Side-chain changes in a nanobody against a halobacterial ChrR-like cupin

The target is a ChrR-like cupin domain-containing protein from Halobacteria: MYKSSRDKGSSVPTIDRELFDPFGEDSGLNWEEERPGVYERVVYEDEDGQCTRFVRMEPGAEIPDRITHDFYEEVFIIEGGLIDTHLDEVFTRGMYCCRTPGMEHGPYVAPIGCLTIGHRYYD

The starting nanobody is: QVQLVESGGGLVQAGGSLRLSCAASGFTSVSKLMAWFRRAPGKEREFVAAIRLPRGKIYYTDSVKGRFTISRDHAKNTVSLQMNSLRPEDTAVYYCARGGLDDLSLDESWFYYWGQGTRVTVSA

In silico complex, binder last:
């Protein structure tokens, strides 16, 4: 039986989906380039803006500015790493942060690339 | 691919109204900052208005506050700018932009996707 995916072209899968490969062709998910060499892939997002997403930086990609957000954000580095050029620090696979609204962070360079998973939420 | 297409520009008399629309396609998240910028003849591009969805905060530059209203129609996947009480100094090319990485900055360098612009001319 055939099912059209046109109306299911929503970028975010519904809650209660069992384990799946979020990078697979059948995931229903897509990369969106946010700046040169930096991509976002949203896995879950609700109507209030709560969000789980992957961020991929290609080798050599940069986020050249200081960053702040109006939300809480937890981030875990799955692969590769970041150089924080303000702190002069290297962050690698397995490292974690929880940022509160207004925390300044970055700039970053990802010499070998970086893949993170992150959760954005509001109080 | 994310694409932004503006429409609704034109010539209008001072005191009149125009409604600009920005059709967005190919994006994967609704929680992005969508904005209007404008470039007047001989000037740098400047921020006009922004909206962060779904129930996010709305921002305006001071010179348009109370006269312009930004809104989004989820069903039509468009962002609109209702411009009332137009003045000759509102004459500019108006650009729709989509912010990346969820930054709060309203500086144009934080917006990766841009439309081609639509011209608004307000005659005295």
């Amino acid at each position: 039986m055939y099912k059209s995916s046109r109306d299911k072209g929503s970028s975010v899968p519904t809650i209660d989906r069992e384990l799946f490969d979020p990078f697979g062709e059948d995931s229903g998910l897509n990369w969106e380039e946010e700046r040169p060499g930096v991509y976002e892939r949203v896995v879950y997002e609700d109507e209030d803006g709560q969000c789980t997403r992957f961020v991929r930086m290609e080798p050599g990609a940069e986020i050249p500015d200081r960053i702040t957000h109006d939300f809480y954000e937890e981030v875990f580095i799955i692969e590769g790493g970041l150089i924080d050029t303000h702190l002069d620090e290297v962050f690698t696979r397995g490292m974690y942060c929880c940022r509160t609204p207004g925390m300044e962070h970055g700039p970053y360079v990802a010499p070998i690339g970086c893949l993170t998973i992150g959760h954005r939420y509001y109080d | 691919q994310v694409q932004l297409v503006e429409s609704g520009g034109g010539l209008v008399q001072a005191g009149g109204s125009l409604r600009l629309s920005c059709a967005a396609s190919g994006f994967t998240s609704v929680s992005k900052l969508m904005a209007w910028f404008r470039r007047a003849p001989g000037k740098e591009r400047e921020f006009v208005a922004a909206i962060r969805l779904p129930r996010g905060k709305i921002y305006y530059t001071d010179s348009v506050k109370g006269r312009f209203t930004i809104s989004r129609d989820h069903a039509k996947n468009t962002v609109s700018l209702q411009m009332n009480s137009l003045r000759p100094e509102d004459t500019a090319v108006y650009y729709c932009a989509r912010g990346g990485l969820d930054d709060l900055s309203l500086d144009e360098s934080w917006f990766y996707y841009w439309g081609q612009g639509t011209r608004v001319t307000v005659s005295a």

Nothing here is measured in a lab: both the structures and the effects are computed. Numbering is sequential along each chain, not an antibody scheme.

The starting design sits on a largely acidic surface. In CDR1, Ser29, Val30 and Ser31 hydrogen-bond to target Glu45, while Lys32 pairs with target Glu34 and Glu40. CDR2 meets the target loop around Asp48. CDR3 covers target Glu32 to Pro36 and reaches the target loop from Asp65 to Phe71.

1. Lys32 to Val is flagged for lower predicted affinity than the start. Valine cannot replace the salt bridges to target Glu34 and Glu40, finds no lasting partner, and the pose shifts. A long, positive side chain seems worth having here, even with target Arg53 nearby.

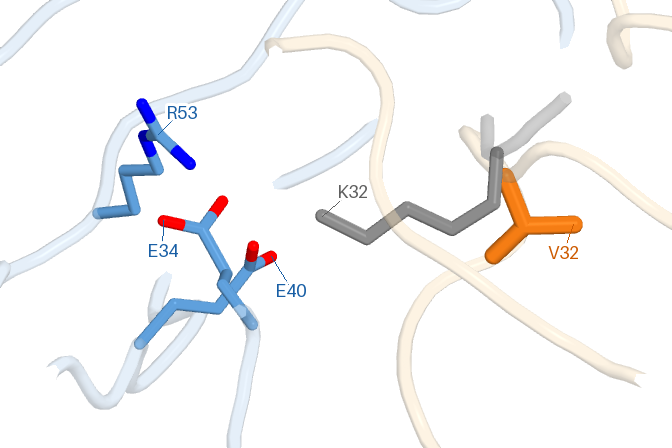
Lys32 to Val, with the old side chain gray, the new one orange, and target Glu34, Glu40 and Arg53 blue. The close-ups each come from a single predicted structure, whose polar contacts are dashed; the description keeps to bonds found in a majority of the models.

2. For Arg55 to Asp, predicted binding is level with the current lead, still the starting design. This CDR2 residue gives up its salt bridge to target Asp48 and only grazes target Glu47 in a shifted pose. Since even charge reversal is tolerated, that bridge probably contributes little.

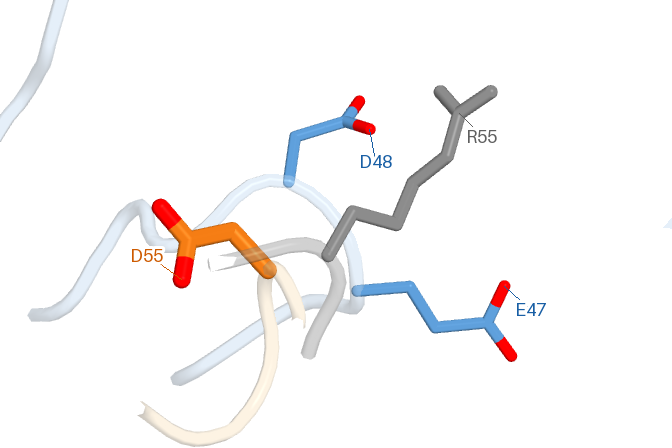
Arg55 to Asp beside target Glu47 and Asp48.

3. Changing Arg98 to His is expected to lower binding. Arginine at the base of CDR3 forms a salt bridge with target Glu32, whereas the shorter, mostly neutral histidine holds no stable contact. The binder also shifts and its Asp102 loses target Arg53, so the cost may extend beyond one bridge.

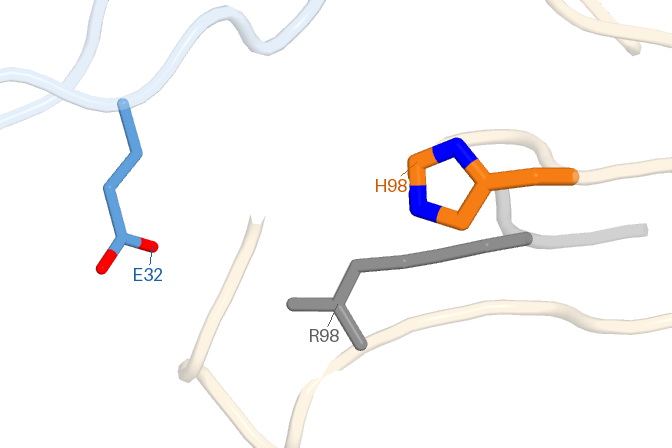
Arg98 to His beside target Glu32.

4. Built into the current lead together, Phe27 to Asn, Thr28 to Leu and Ser31 to Arg loosen predicted binding. Asn27 rests against target Glu32 and Arg31 pairs with target Glu45. However, Leu28 loses threonine's hydrogen bonds to target Glu32, and binder Ser29 and Val30 lose theirs to target Glu45 as the pose moves. No single CDR1 change can take the blame.

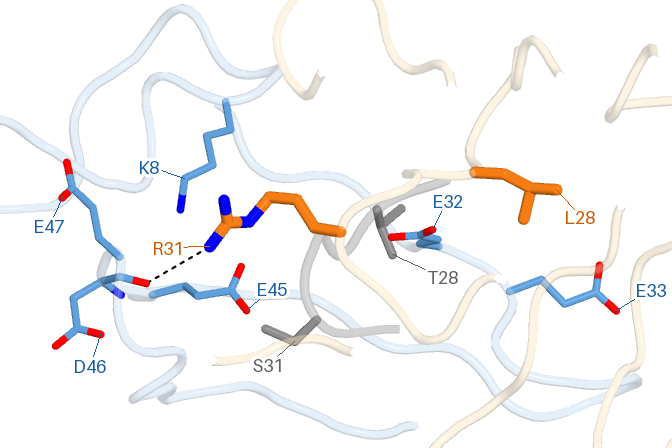
Ser31 to Arg and Thr28 to Leu near target Glu32, Glu33 and Glu45, with the old binder overlaid on the new pose.

5. Ser31 to His comes back flat on predicted affinity. Serine's hydrogen bonds to target Glu45 give way to packing against target Glu45 and Gly49, plus hydrogen bonds with target Asp46 and Arg120. It looks like an even trade, and serine stays.

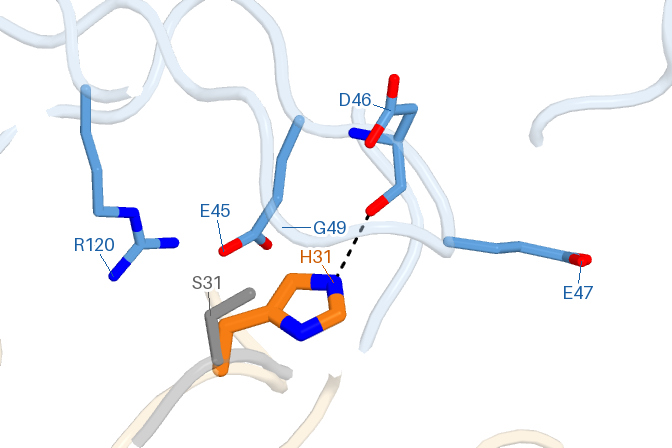
Ser31 to His among target Glu45, Asp46, Gly49 and Arg120.

6. For Arg55 to Lys, Asp102 to Lys and Tyr113 to Phe, the result is a large predicted loss. No reliable pose emerges, so there are no new contacts to interpret. Asp102 normally pairs with target Arg53 and Arg120, making repulsion of the lysine a plausible cause, though that change is not isolated.

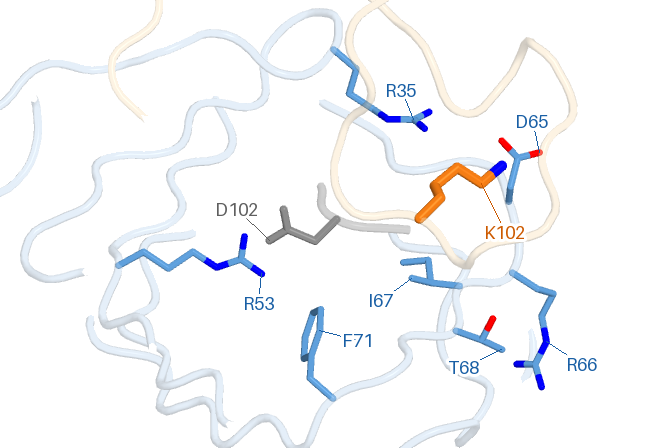
Asp102 to Lys, overlaid on the earlier pose, near target Arg53, Thr68 and Phe71.

7. Introducing Ser31 to Trp leaves modelled binding intact. In place of serine's bonds to target Glu45, tryptophan lies against target Glu45, Glu47 and Gly49 and hydrogen-bonds to the backbone of target Asp46. As with histidine, there appears to be room for bulk but no reward for it.

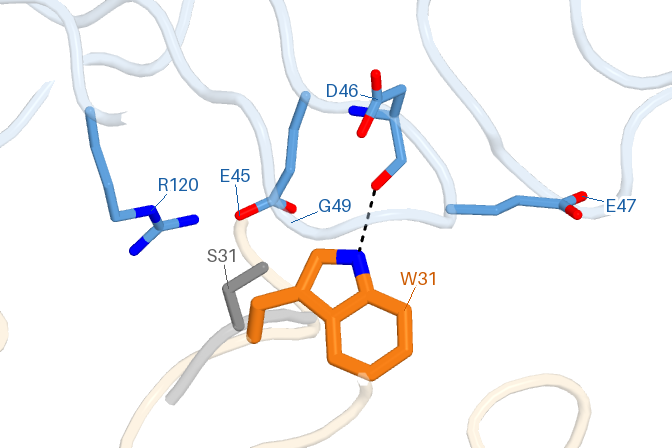
Ser31 to Trp beside target Glu45, Asp46, Glu47 and Gly49.

8. Placed in the current lead, Leu104 to Asp preserves predicted binding. This CDR3 position swaps packing against target His69 and Asp70 for a negative charge near that same aspartate. That sounds unfavorable, and the contacts do not explain the tolerance. Leucine stays.

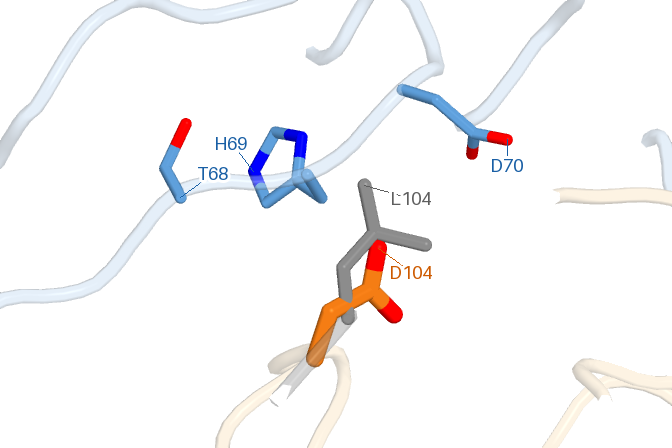
Leu104 to Asp beside target Thr68, His69 and Asp70.

9. Gly100 to Glu, Asp103 to Leu and Tyr112 to Lys send predicted affinity sharply down. The variant cannot be placed with confidence. Possible causes include adding an acid near target Glu34, losing a hydrogen bond to the backbone of target Thr68, and removing the ring that covers target Glu33 to Pro36.

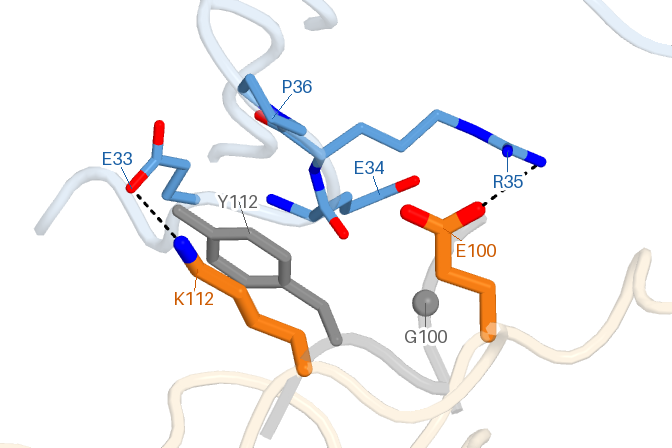
Tyr112 to Lys and Gly100 to Glu near target Glu33, Glu34, Arg35 and Pro36.

10. For Pro54 to Ala, the prediction is a gain in binding. Proline lies against target Glu47, Asp48 and Gly49, while alanine meets target Tyr122, as binder Arg52 now does. Binder Arg98 adds a bridge to target Glu34, though binder Thr28 loses its bonds to target Glu32. Removing the proline ring may let CDR2 settle better. This becomes the current lead.

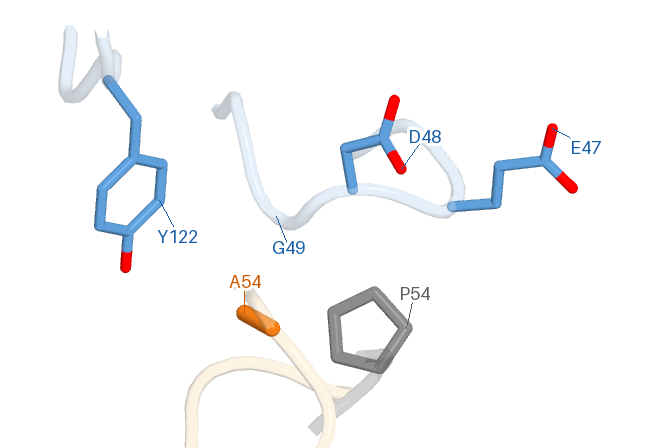
Pro54 to Ala with target Glu47, Asp48, Gly49 and Tyr122.

11. Changing Asp103 to Thr is expected to leave binding about the same. In the current lead the aspartate has no persistent partner, and threonine only brushes target Thr68, so little seems to be at stake. The change is not kept.

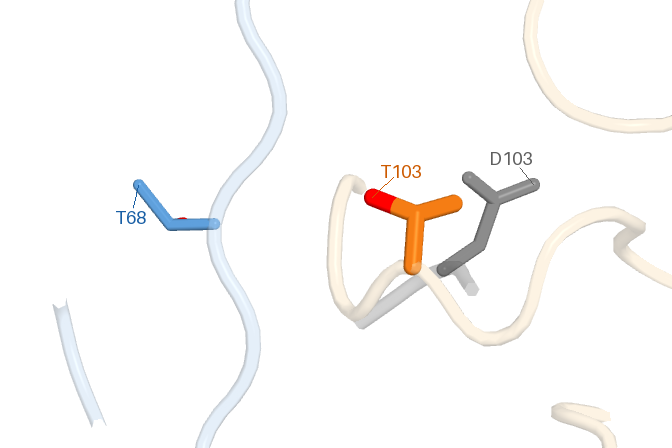
Asp103 to Thr beside target Thr68.

12. Engineered into the current lead, Ser31 to Arg tightens predicted binding. Serine here hydrogen-bonds to the backbone of target Gly49. Arginine bridges target Glu40 and Glu45 and lies along target Gly49 and Cys51, apparently outweighing repulsion from target Arg53 and Arg120. In variant 4, with different neighbors and binder Pro54, it bridges only target Glu45, so context seems to matter. Arg31 is carried forward.

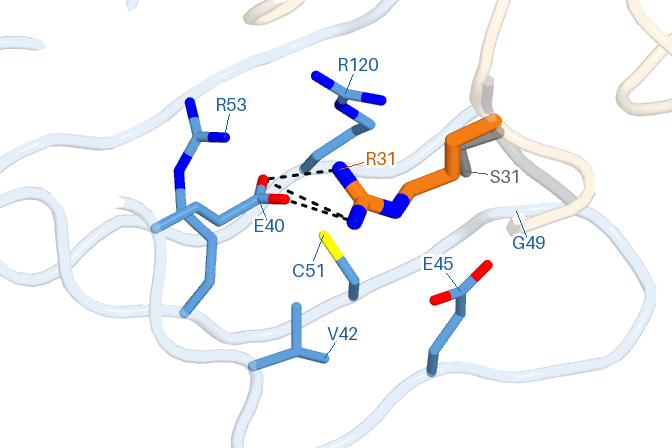
Ser31 to Arg among target Glu40, Glu45, Gly49, Cys51, Arg53 and Arg120.

13. Arg31 to Asn, Leu101 to Ile and Asp103 to Thr register a drop in predicted affinity. Asn31 hydrogen-bonds to target Glu45 but forfeits arginine's salt bridges. As the pose shifts, position 101 leaves target Glu34 and Val38 for target Phe71, and Thr103 bonds backbone to backbone with target Thr68. The lost positive charge is a reasonable suspect.

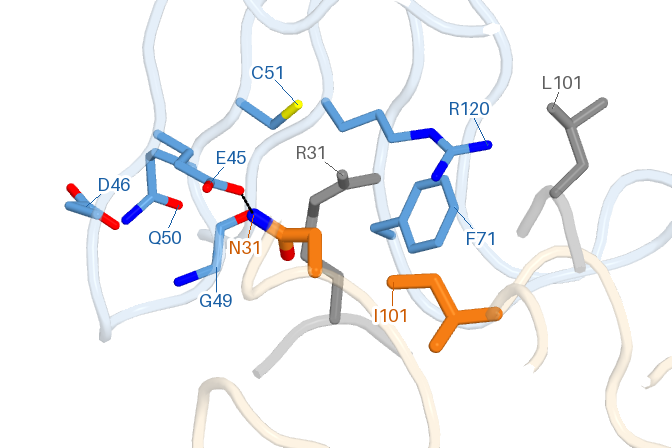
Arg31 to Asn and Leu101 to Ile with target Glu45, Gly49 and Phe71.

14. For Gly99 to Gln, Leu101 to Ile and Asp103 to Thr, computed binding improves on the current lead. Ile101 keeps leucine's contact with target Glu34 and trades target Val38 for Arg35 and Ile63. Thr103 sits against target Ile67 and bonds to the backbone of target Thr68, residues the aspartate only skims. Gln99 has no consistent contact but might shape CDR3. The credit belongs to the set, and all three are kept.

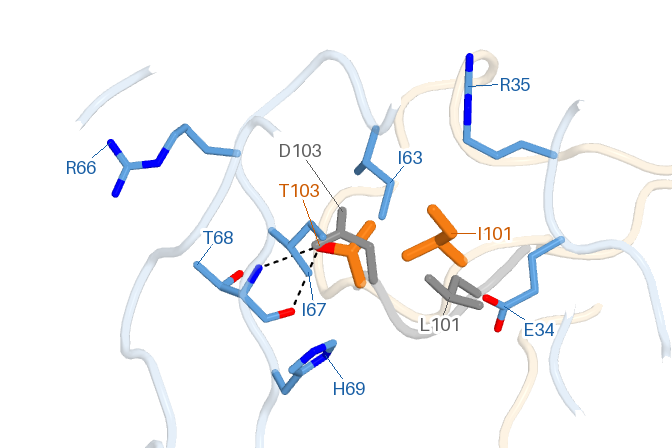
Leu101 to Ile and Asp103 to Thr with target Glu34, Arg35, Ile63, Ile67 and Thr68.

15. Introducing Phe27 to Tyr, Ala54 to Asn and Asp102 to Trp is predicted to lower binding greatly. Tyr27 trades packing against target Glu32 for a hydrogen bond to target Glu45. Asn54 bonds to target Asp48 and Tyr122, where alanine now makes only glancing contacts. Trp102 covers target His69 to Phe71 but loses the salt bridge to target Arg120. That loss may dominate, although the changes cannot be separated.

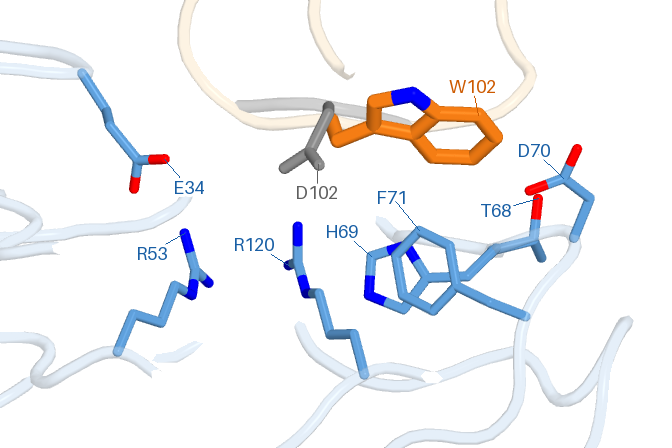
Asp102 to Trp among target His69, Asp70, Phe71 and Arg120.

The best design overall is variant 14, predicted to bind far better than the start. It carries Ser31 to Arg, Pro54 to Ala, Gly99 to Gln, Leu101 to Ile and Asp103 to Thr.

Its sequence is: QVQLVESGGGLVQAGGSLRLSCAASGFTSVRKLMAWFRRAPGKEREFVAAIRLARGKIYYTDSVKGRFTISRDHAKNTVSLQMNSLRPEDTAVYYCARQGIDTLSLDESWFYYWGQGTRVTVSA

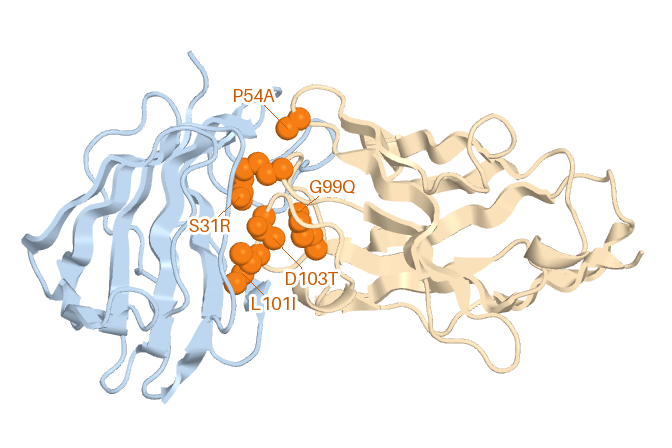
The final complex, with the target pale blue, the binder pale orange, and side chains that differ from the start as orange spheres.

For this target, the predictions favor long, positive side chains facing the strand glutamates: binder Arg31 at target Glu40 and Glu45, binder Lys32 at target Glu34 and Glu40, and binder Arg98 at target Glu32. They also favor alanine over proline at binder position 54, and the CDR3 combination of Gln99, Ile101 and Thr103, whose branched side chains reach target Ile63 and Ile67.

An acid at binder position 102, facing target Arg120, and an aromatic ring at binder position 112 both look worth keeping, though that evidence comes only from combined changes. Binder positions 55 and 104 are more forgiving. The predictions argue against replacing Lys32 or Arg98 with shorter, neutral residues, and against expecting bulk alone at position 31 to do the work of a well-placed charge.